Researcher: The starting design is an antibody Fv: VH: QVQLVQSGAEVKKPGASVKVSCKAFGYTFLASEIHWVRQAPGQGLEWVGWIIANSGKKNYAQKFQGRVTMTRDTSISTAYMELSRLRSDDTAVYYCARDDDDTGVIGIWGQGTMVTVSS VL: DIQMTQSPSSVSASVGDRVTIACRASESIGMYLNWYQQRPGKAPQLLIYAADSLQSGVPSRFSGSGSGTDFTLTINSLQPEDFATYYCQQDDDQRFTFGGGTKLEIK

Its target is the bacterial acetyltransferase YpeA: MEKKVDIQYRMAELTDLEEITALVRQAALEMSCRGIDQWDELYPIREDFEQDIRRGQMTVGTLAGRAAVIYTINGACDPEYEGAAWKYPDKSCCILHRLCVNPLFQNRGIARQTMEHLERENAAKGVEAIRLDVFSRNPSALKLYRNCGFEKVGTVRWRKGLFYLMEKYLTNQ

Predicted starting complex, target first:
């Protein structure tokens, strides 16, 4: 019997902004120490998080009163998404952005549990597919999405290198 | 299983062109980036360029600009590299390769195609 | 294009030896450096990616290190199957480059 971590998910608020900014900066630093230079001084920045919060698009998961994970869900994507081999082009979809686990809570299965939560929540809203981009040189993220059932459907080269476009159909019963 | 299968060996005269094919099996071709790498007899590996299968966007090593054209046919999951105005020092084994899904780097190679340019 | 310089160009060693191969980039490439092994008559095979990460199925006697411009591949306790040519390759730039190769010969 697998034990779930007791995470409370809620919409992020502006009072969370300082904690979220610090969480992401620490995660970016840890990735950089491992040679994963996906996130830097130019992206993502405090203003990106503030905008996500003000638009009501960012979720925070808390554990023992601290931010343990964040993510953003919306309909926004870069133009390069148009060229992917989407398997579900006529289905309603949402885009997952900026999934980030607080380094203080790593190795507790929080990322996988959060994916299960956001998939279930969006399926309940009638969303039929989730799409995302992931840095191809971030092996932890690639393994996470593959193990969650996402399939690689395209590639894009952006400033930091090669990114994979991935998609999952949500009504798997 | 994921596999790249290349066309057979070619013998060409100087000044001619050669077009090598690379057919993908066991994965979604449109989701990959195809690289071409050559190796002259007894020499090292030399990167020629890449093509993104879904968009057709490409980039070539500076040395090959103006002589190489990379294309793909998405309906048959096949990438192509054409090298024109051949000369004897273009004699090499030409490999196609793709990005490895787990690492994002070149990791899956075709068997190679020997191209011999001789008069 | 970024120039990749390998040294030595060849090395002779005995089974059980420790062998070190160097690779230098003409400009900083962070950790975007990969190592390939090529056995005679075969396509290259990935050994190390991201400077120090071991590809699945590669023996633990292989290791990589370095960042920026200076990188090293180390083979501990050389085995007969390690007789091959080794190439570094950068993928920091949009245009990739390989090093000139290091041929490892068994004495």
């Amino acid at each position: 019997m697998e034990k779930k971590v007791d995470i409370q998910y809620r919409m992020a608020e502006l009072t969370d902004l300082e904690e979220i900014t610090a969480l992401v900066r620490q995660a970016a630093l840890e990735m950089s120490c491992r040679g994963i230079d996906q996130w830097d001084e130019l992206y993502p920045i405090r203003e990106d998080f503030e905008q996500d919060i003000r638009r009501g698009q960012m979720t925070v998961g808390t554990l023992a009163g601290r931010a343990a994970v964040i993510y953003t869900i919306n309909g926004a994507c870069d133009p390069e998404y148009e060229g992917a081999a989407w398997k579900y082009p006529d289905k309603s979809c949402c885009i997952l952005h900026r999934l980030c686990v607080n380094p203080l809570f790593q190795n507790r299965g929080i990322a996988r549990q959060t994916m299960e939560h956001l998939e279930r929540e969006n399926a309940a809203k009638g969303v039929e597919a989730i799409r995302l981009d992931v840095f191809s040189r971030n092996p932890s993220a690639l393994k996470l999405y593959r193990n969650c059932g996402f399939e690689k459907v395209g590639t894009v080269r952006w400033r930091k290198g090669l990114f994979y476009l991935m998609e999952k159909y949500l009504t798997n019963q | 299983q994921v596999q790249l299968v290349q066309s057979g060996a070619e013998v060409k005269k100087p000044g001619a062109s050669v077009k090598v094919s690379c057919k993908a099996f066991g994965y979604t071709f449109l989701a990959s980036e195809i690289h071409w790498v050559r190796q002259a007899p007894g020499q090292g590996l030399e990167w020629v360029g890449w093509i993104i299968a879904n968009s057709g966007k490409k980039n070539y090593a500076q040395k090959f600009q103006g002589r190489v054209t990379m294309t793909r046919d998405t309906s048959i999951s096949t990438a192509y590299m054409e090298l024109s105005r051949l000369r004897s020092d273009d004699t090499a084994v030409y490999y196609c390769a793709r990005d490895d899904d787990d690492t994002g780097v070149i990791g899956i190679w075709g068997q190679g195609t020997m191209v011999t340019v001789s008069s | 294009d970024i120039q990749m310089t390998q040294s030595p160009s060849s090395v002779s060693a005995s089974v059980g030896d420790r062998v070190t191969i160097a690779c230098r980039a003409s400009e900083s490439i962070g950790m975007y450096l990969n190592w390939y092994q090529q056995r005679p008559g075969k396509a290259p095979q990935l050994l190390i990616y991201a400077a120090d990460s071991l590809q699945s199925g590669v023996p633990s006697r292989f290791s990589g290190s370095g960042s920026g411009t200076d990188f090293t591949l180390t083979i501990n306790s050389l085995q007969p199957e390690d007789f091959a040519t080794y190439y570094c390759q950068q993928d920091d730039d949009q245009r990739f480059t390989f090093g000139g190769g290091t041929k490892l010969e068994i004495k």

How does the antibody sit on it?

Modeller: Every structure and outcome here is a computed prediction, with no experiment behind it. H: and L: mark the antibody's heavy and light chains, and residues without a prefix belong to the target. Numbering runs sequentially along each chain.

The acidic CDR-H3 faces basic target residues: H:Asp99 and H:Asp101 form salt bridges with Lys152, and H:Asp102 with Arg146. The target's Arg157 pairs with H:Glu33 and rests against H:Trp50 and L:Phe96, while Arg137 meets L:Asp91 and L:Tyr32. CDR-H1 lies along Ala85, Lys152 and Val153.

Researcher: The first round is H:L30R, in CDR-H1, where the leucine rests against the target's Ala85. Does it favour binding or disfavour it?

Modeller: Favours it, by prediction, and the change enters the parent sequence, the best design so far. Arginine keeps the Ala85 contact and adds a hydrogen bond to the backbone of Gly83. Its long stem probably stands in for leucine while its polar tip reaches the target loop.

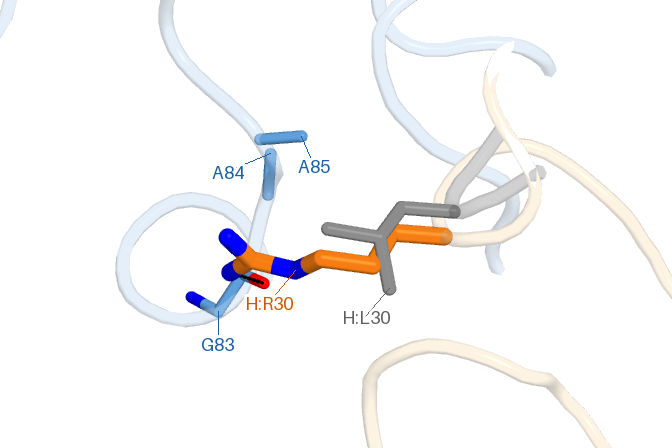
H:L30R beside Gly83, Ala84 and Ala85, with the old side chain in gray, the new one in orange and target residues in blue. Only one of the repeated predictions is pictured each time, with dashes for its possible hydrogen bonds; the text follows the consensus of the predictions, so the two can differ.

Researcher: H:R30S replaces that arginine, which touches Gly83 and Ala85, with serine. Does it help or hurt?

Modeller: Hurts, in the model, so arginine stays. Serine only grazes Ala85, Val153 and Gly154. It is probably too short either to sit against the loop or to reach its backbone.

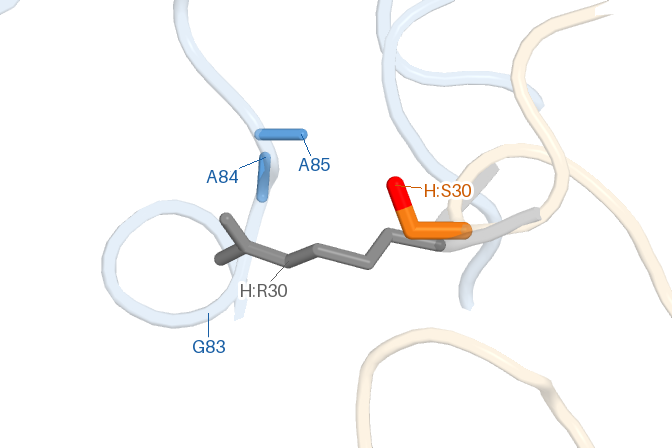
H:R30S beside the target's Gly83, Ala84 and Ala85.

Researcher: Next door, H:Ala31 lies against Lys152 and Val153, and its backbone hydrogen-bonds to Lys152. Could you help me understand the effect of H:A31D on recognition of the target?

Modeller: Predicted recognition suffers badly, and alanine is kept. The model cannot place the antibody reliably, so there are no new contacts to interpret. An acid near a lysine looks attractive, but this spot may lack room for a larger, charged group.

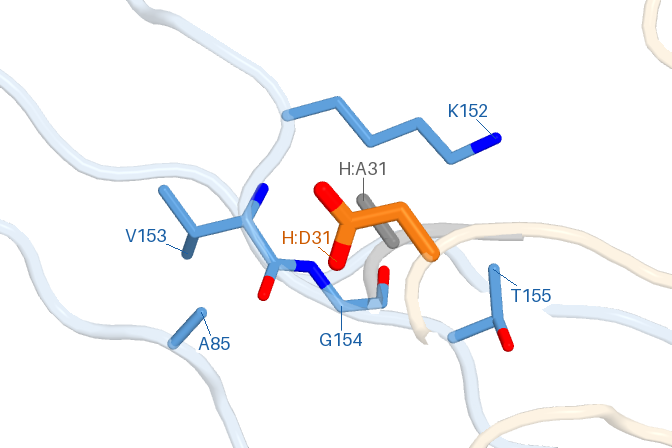
H:A31D with the target's Ala85 and the strand from Lys152 to Thr155.

Researcher: H:Thr28, also in CDR-H1, only brushes Ala85. Does H:T28I favour binding or disfavour it?

Modeller: Neither, it seems from the prediction, so the parent sequence stands. Isoleucine merely skims Ala85, Lys87 and Lys152. Nearby, the backbone of H:Ser32 gains a hydrogen bond to Thr155, and H:Asn54 switches its hydrogen bond from the backbone of Gly83 to that of Thr155. The position seems too peripheral for a more hydrophobic side chain to matter.

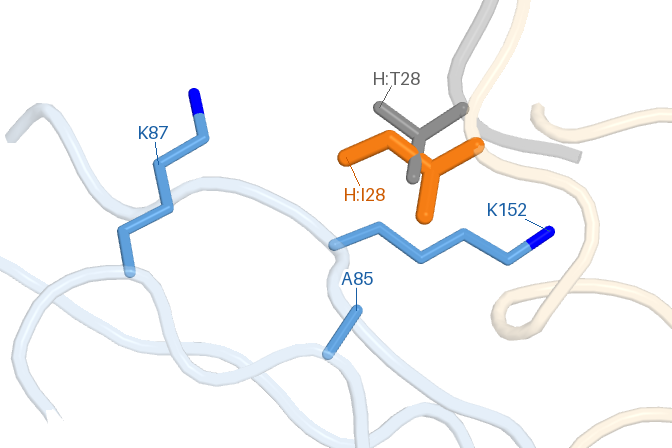
H:T28I near the target's Ala85, Lys87 and Lys152.

Researcher: In CDR-H3, H:Thr103 makes glancing contact with Ser136 and Arg137. Does H:T103N help or hurt?

Modeller: Helps, as modelled, and it is carried forward. Asparagine still touches those residues only lightly, along with Leu142, while H:Ile52 in CDR-H2 now settles against Thr155. The local contacts don't explain the gain, though a small shift in how the antibody sits might.

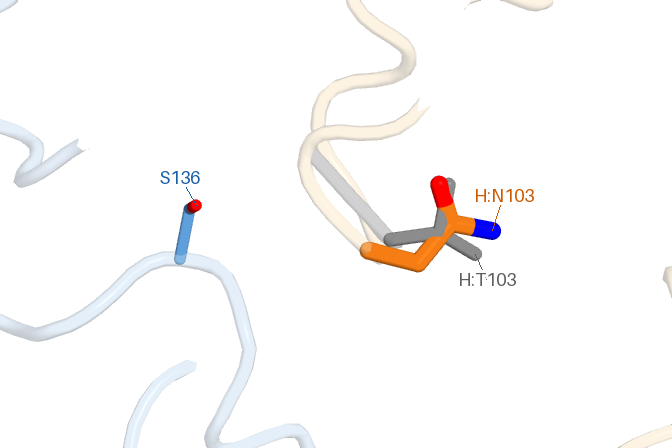
H:T103N near the target's Ser136.

Researcher: In CDR-L1, L:Tyr32 lies against Arg137. I wonder how L:Y32R affects recognition.

Modeller: Computed recognition looks essentially the same, and tyrosine stays. The new arginine still leans on Arg137, and it forms a salt bridge with Asp37 and a hydrogen bond to the backbone of Lys160. However, it puts positive charge beside Arg137, and H:Ile52 loses its contact with Thr155. The gains and costs plausibly cancel.

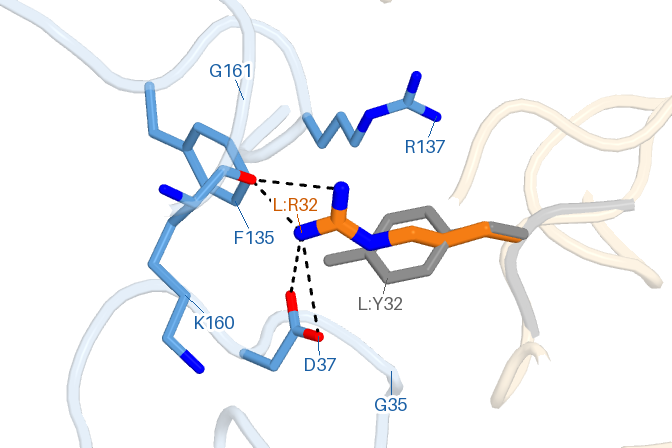
L:Y32R among target residues including Asp37, Arg137 and Lys160.

Researcher: Its neighbour L:Met31 rests on the target's Gly35. Does L:M31N favour binding or disfavour it?

Modeller: The prediction favours it, so it joins the parent sequence. Asparagine hydrogen-bonds to the backbone of Gly35 and engages Arg137 through both its side chain and its backbone. L:Tyr32 also gains a hydrogen bond to the backbone of Lys160, although packing is lost between H:Glu33 and Arg157 and between H:Asp99 and Tyr164. A short amide probably suits these polar loop groups better than methionine does.

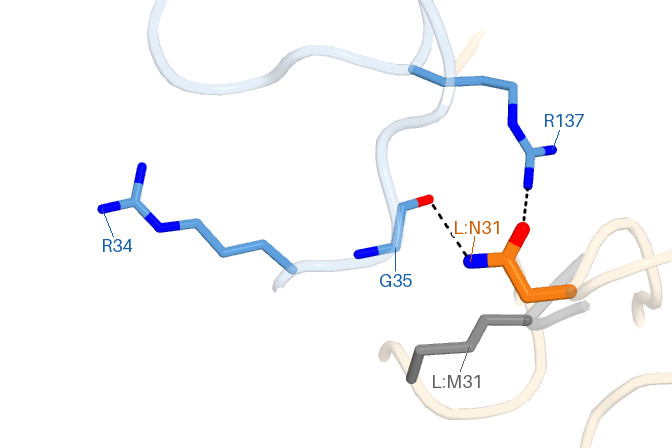
L:M31N with the target's Arg34, Gly35 and Arg137.

Researcher: H:Arg98, at the base of CDR-H3, sits close to the similarly charged Lys152. Does H:R98W help or hurt?

Modeller: It is predicted to hurt a great deal, so arginine remains. Tryptophan removes the charge conflict but makes no lasting contact with the target. The contacts alone don't account for such a loss. Arginine may support the shape of this acidic loop, or the bulky ring may distort it.

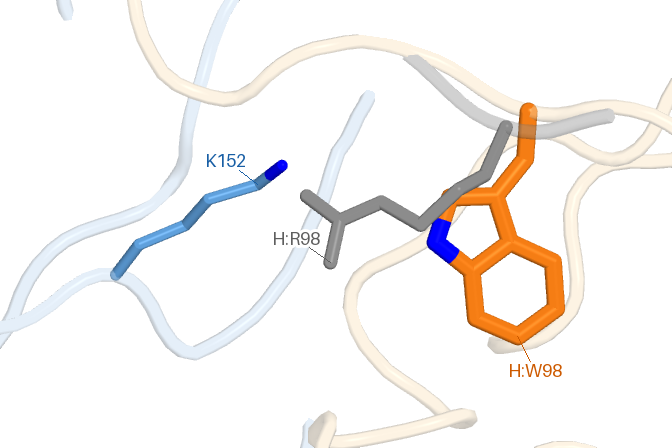
H:R98W near the target's Lys152.

Researcher: Further along that loop, H:Asp100 hydrogen-bonds through its backbone to Tyr164. What does H:D100Y do to recognition?

Modeller: Recognition suffers sharply in the model, and the change is dropped. The backbone bond to Tyr164 survives, so the direct contacts offer no explanation. Perhaps the loop needs aspartate's small size or its charge to hold its conformation.

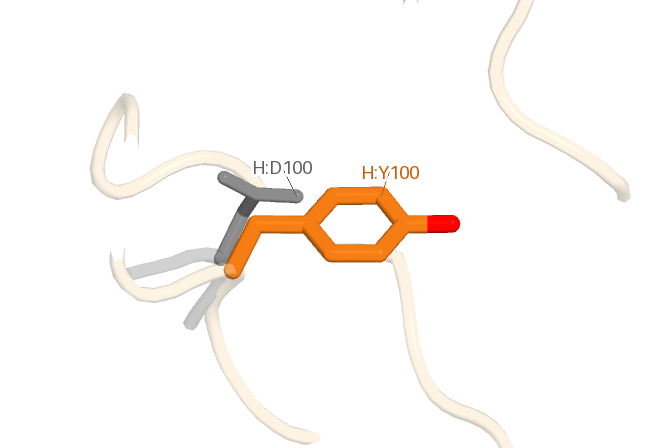
H:D100Y, with no target residue near enough to be drawn.

Researcher: L:Asn31 now hydrogen-bonds to Gly35 and Arg137. Does L:N31Q, which lengthens it by one carbon, favour binding or disfavour it?

Modeller: Disfavours it, by prediction, so asparagine is retained. Glutamine only brushes Arg34 and Gly35. The asparagine's hydrogen bonds disappear, as does the one from L:Tyr32 to Lys160. Since methionine and glutamine both fare worse, the site appears to need a polar group at just asparagine's reach.

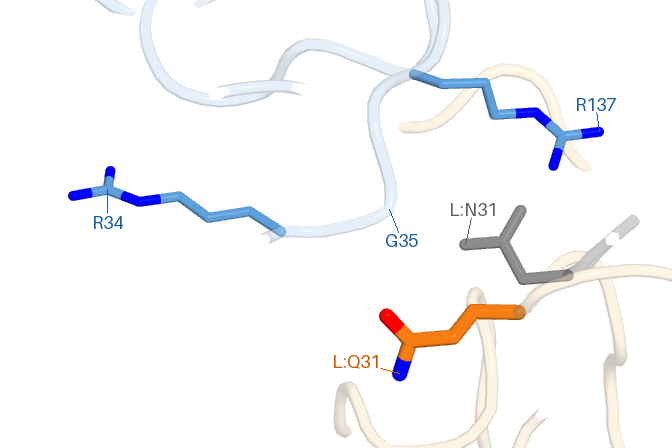
L:N31Q with the target's Arg34, Gly35 and Arg137.

Researcher: In the current parent sequence, H:Arg30 simply rests against Ala85. Does going back with H:R30L help or hurt?

Modeller: Neither, as computed, and arginine stays. Leucine makes the same contact with Ala85. Arginine's earlier hydrogen bond to Gly83 is absent in this background, which may be why its advantage has faded. Both residues supply the packing that serine lacks.

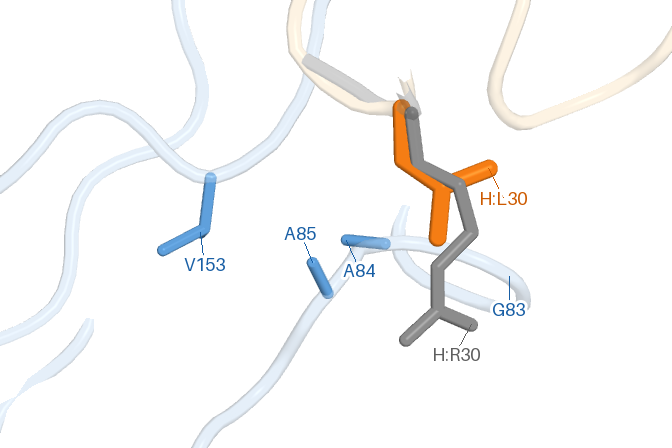
H:R30L beside the target's Gly83, Ala84, Ala85 and Val153.

Researcher: In CDR-H2, H:Asn54 sits against Gly83 and Ala84. Could you explain the effect of H:N54S on recognition?

Modeller: Predicted recognition is essentially unchanged, so the parent sequence is too. Serine has only faint contact with Gly83, Ala84 and Thr155, and L:Asn31 loses its backbone hydrogen bond to Arg137. The packing made by H:Asn54 seems to contribute little.

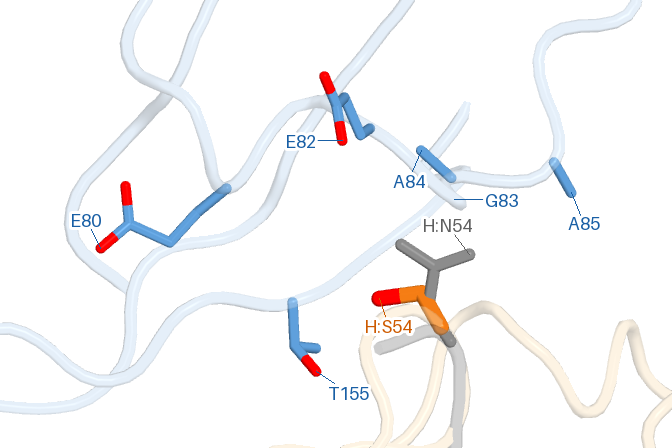
H:N54S near target residues including Gly83, Ala84 and Thr155.

Researcher: H:Ser32, in CDR-H1, just reaches Thr155. Does H:S32T favour binding or disfavour it?

Modeller: Neither, the model suggests, and serine is kept. Threonine grazes Lys152 and Thr155, so the extra methyl group apparently fits without gaining any useful hold.

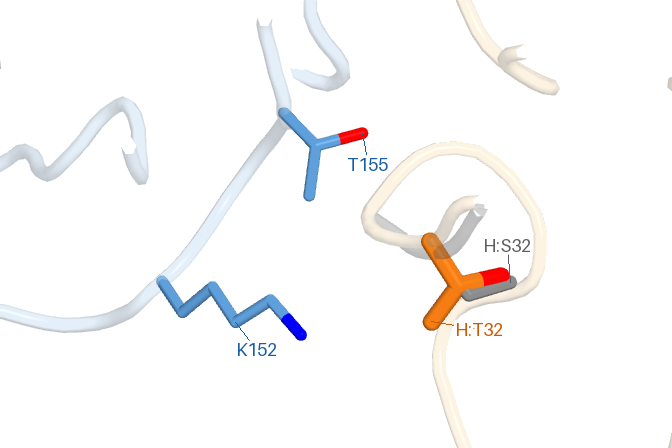
H:S32T near the target's Lys152 and Thr155.

Researcher: H:Asp101, in CDR-H3, has a salt bridge to Lys152, and its backbone hydrogen-bonds to Arg146 and Tyr164. Does H:D101Y help or hurt?

Modeller: Neither, in the prediction, so aspartate stays. Tyrosine keeps the backbone bond to Tyr164 and gives up the other polar links, lying against Arg146 and Lys152 instead. A ring along those long side chains may make up for the lost charge pairing.

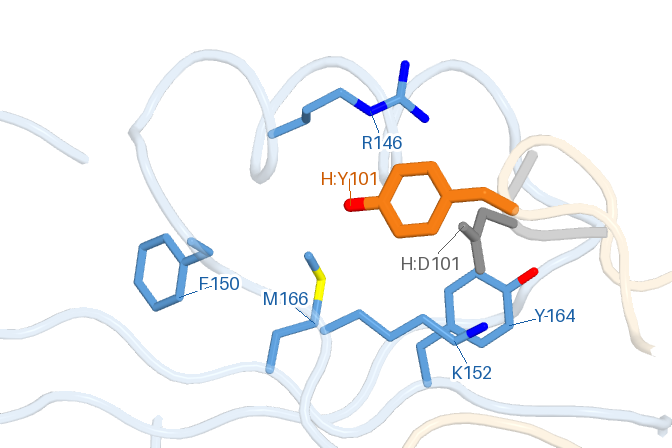
H:D101Y among target residues including Arg146, Lys152 and Tyr164.

Researcher: H:Ala31 still nestles against Lys152 and Val153, with its backbone bonded to Lys152. I wonder what H:A31H does to recognition.

Modeller: Modelled recognition suffers greatly, and alanine remains. Histidine keeps those contacts and even adds a hydrogen bond to the backbone of Val153, so the contacts don't explain the loss. Taken with the aspartate result, it suggests that larger polar side chains are costly against this strand.

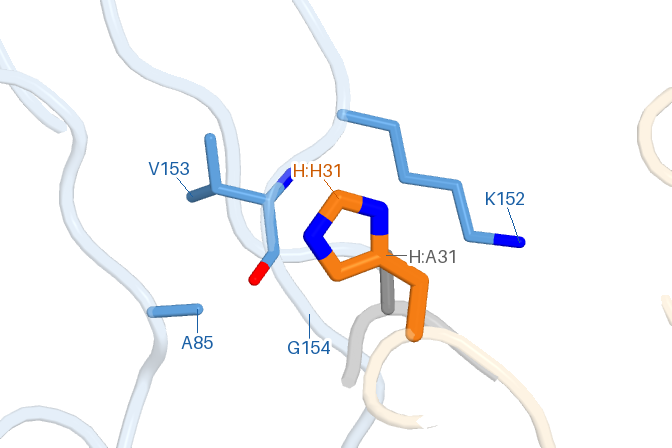
H:A31H with the target's Ala85, Lys152, Val153 and Gly154.

Researcher: Which design comes out best overall?

Modeller: The one carrying H:L30R+H:T103N+L:M31N. It is predicted to be far better than the start, with a confidently modelled interface.

Its sequence is: VH: QVQLVQSGAEVKKPGASVKVSCKAFGYTFRASEIHWVRQAPGQGLEWVGWIIANSGKKNYAQKFQGRVTMTRDTSISTAYMELSRLRSDDTAVYYCARDDDDNGVIGIWGQGTMVTVSS VL: DIQMTQSPSSVSASVGDRVTIACRASESIGNYLNWYQQRPGKAPQLLIYAADSLQSGVPSRFSGSGSGTDFTLTINSLQPEDFATYYCQQDDDQRFTFGGGTKLEIK

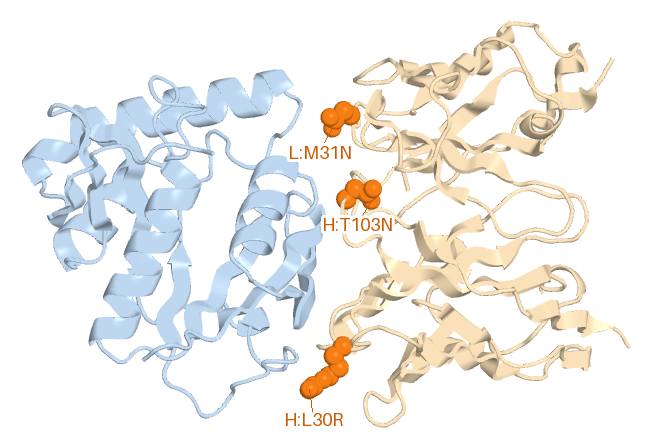
The whole final complex, with the target in pale blue, the antibody in pale orange and the side chains that differ from the start as orange spheres.

Researcher: So what does this target want from a binder?

Modeller: The predictions favour acidic and aromatic partners for its basic surface. H:Asp99, H:Asp101 and H:Asp102 meet Lys152 and Arg146, while the CDR-H3 backbone bonds to Tyr164. H:Glu33, H:Trp50, L:Gln94 and L:Phe96 surround Arg157, and L:Asp91 and L:Tyr32 hold Arg137. Most of these are never varied, so their importance is inferred from the modelled contacts.

Among the positions that are varied, the predictions favour asparagine at L:31, where a short amide reaches Gly35 and Arg137, and at H:103, for less clear reasons. They prefer a small alanine at H:31 and a side chain at H:30 long enough to lie against Ala85, such as arginine or leucine. The changes at H:28, H:32, H:54, H:101 and L:32 are tolerated without predicted gain.

They disfavour serine at H:30, larger polar residues at H:31, longer ones at L:31, and bulky aromatics in place of H:Arg98 or H:Asp100. Against this target, adding a hydrogen bond or removing an apparent charge conflict does not by itself ensure better predicted binding.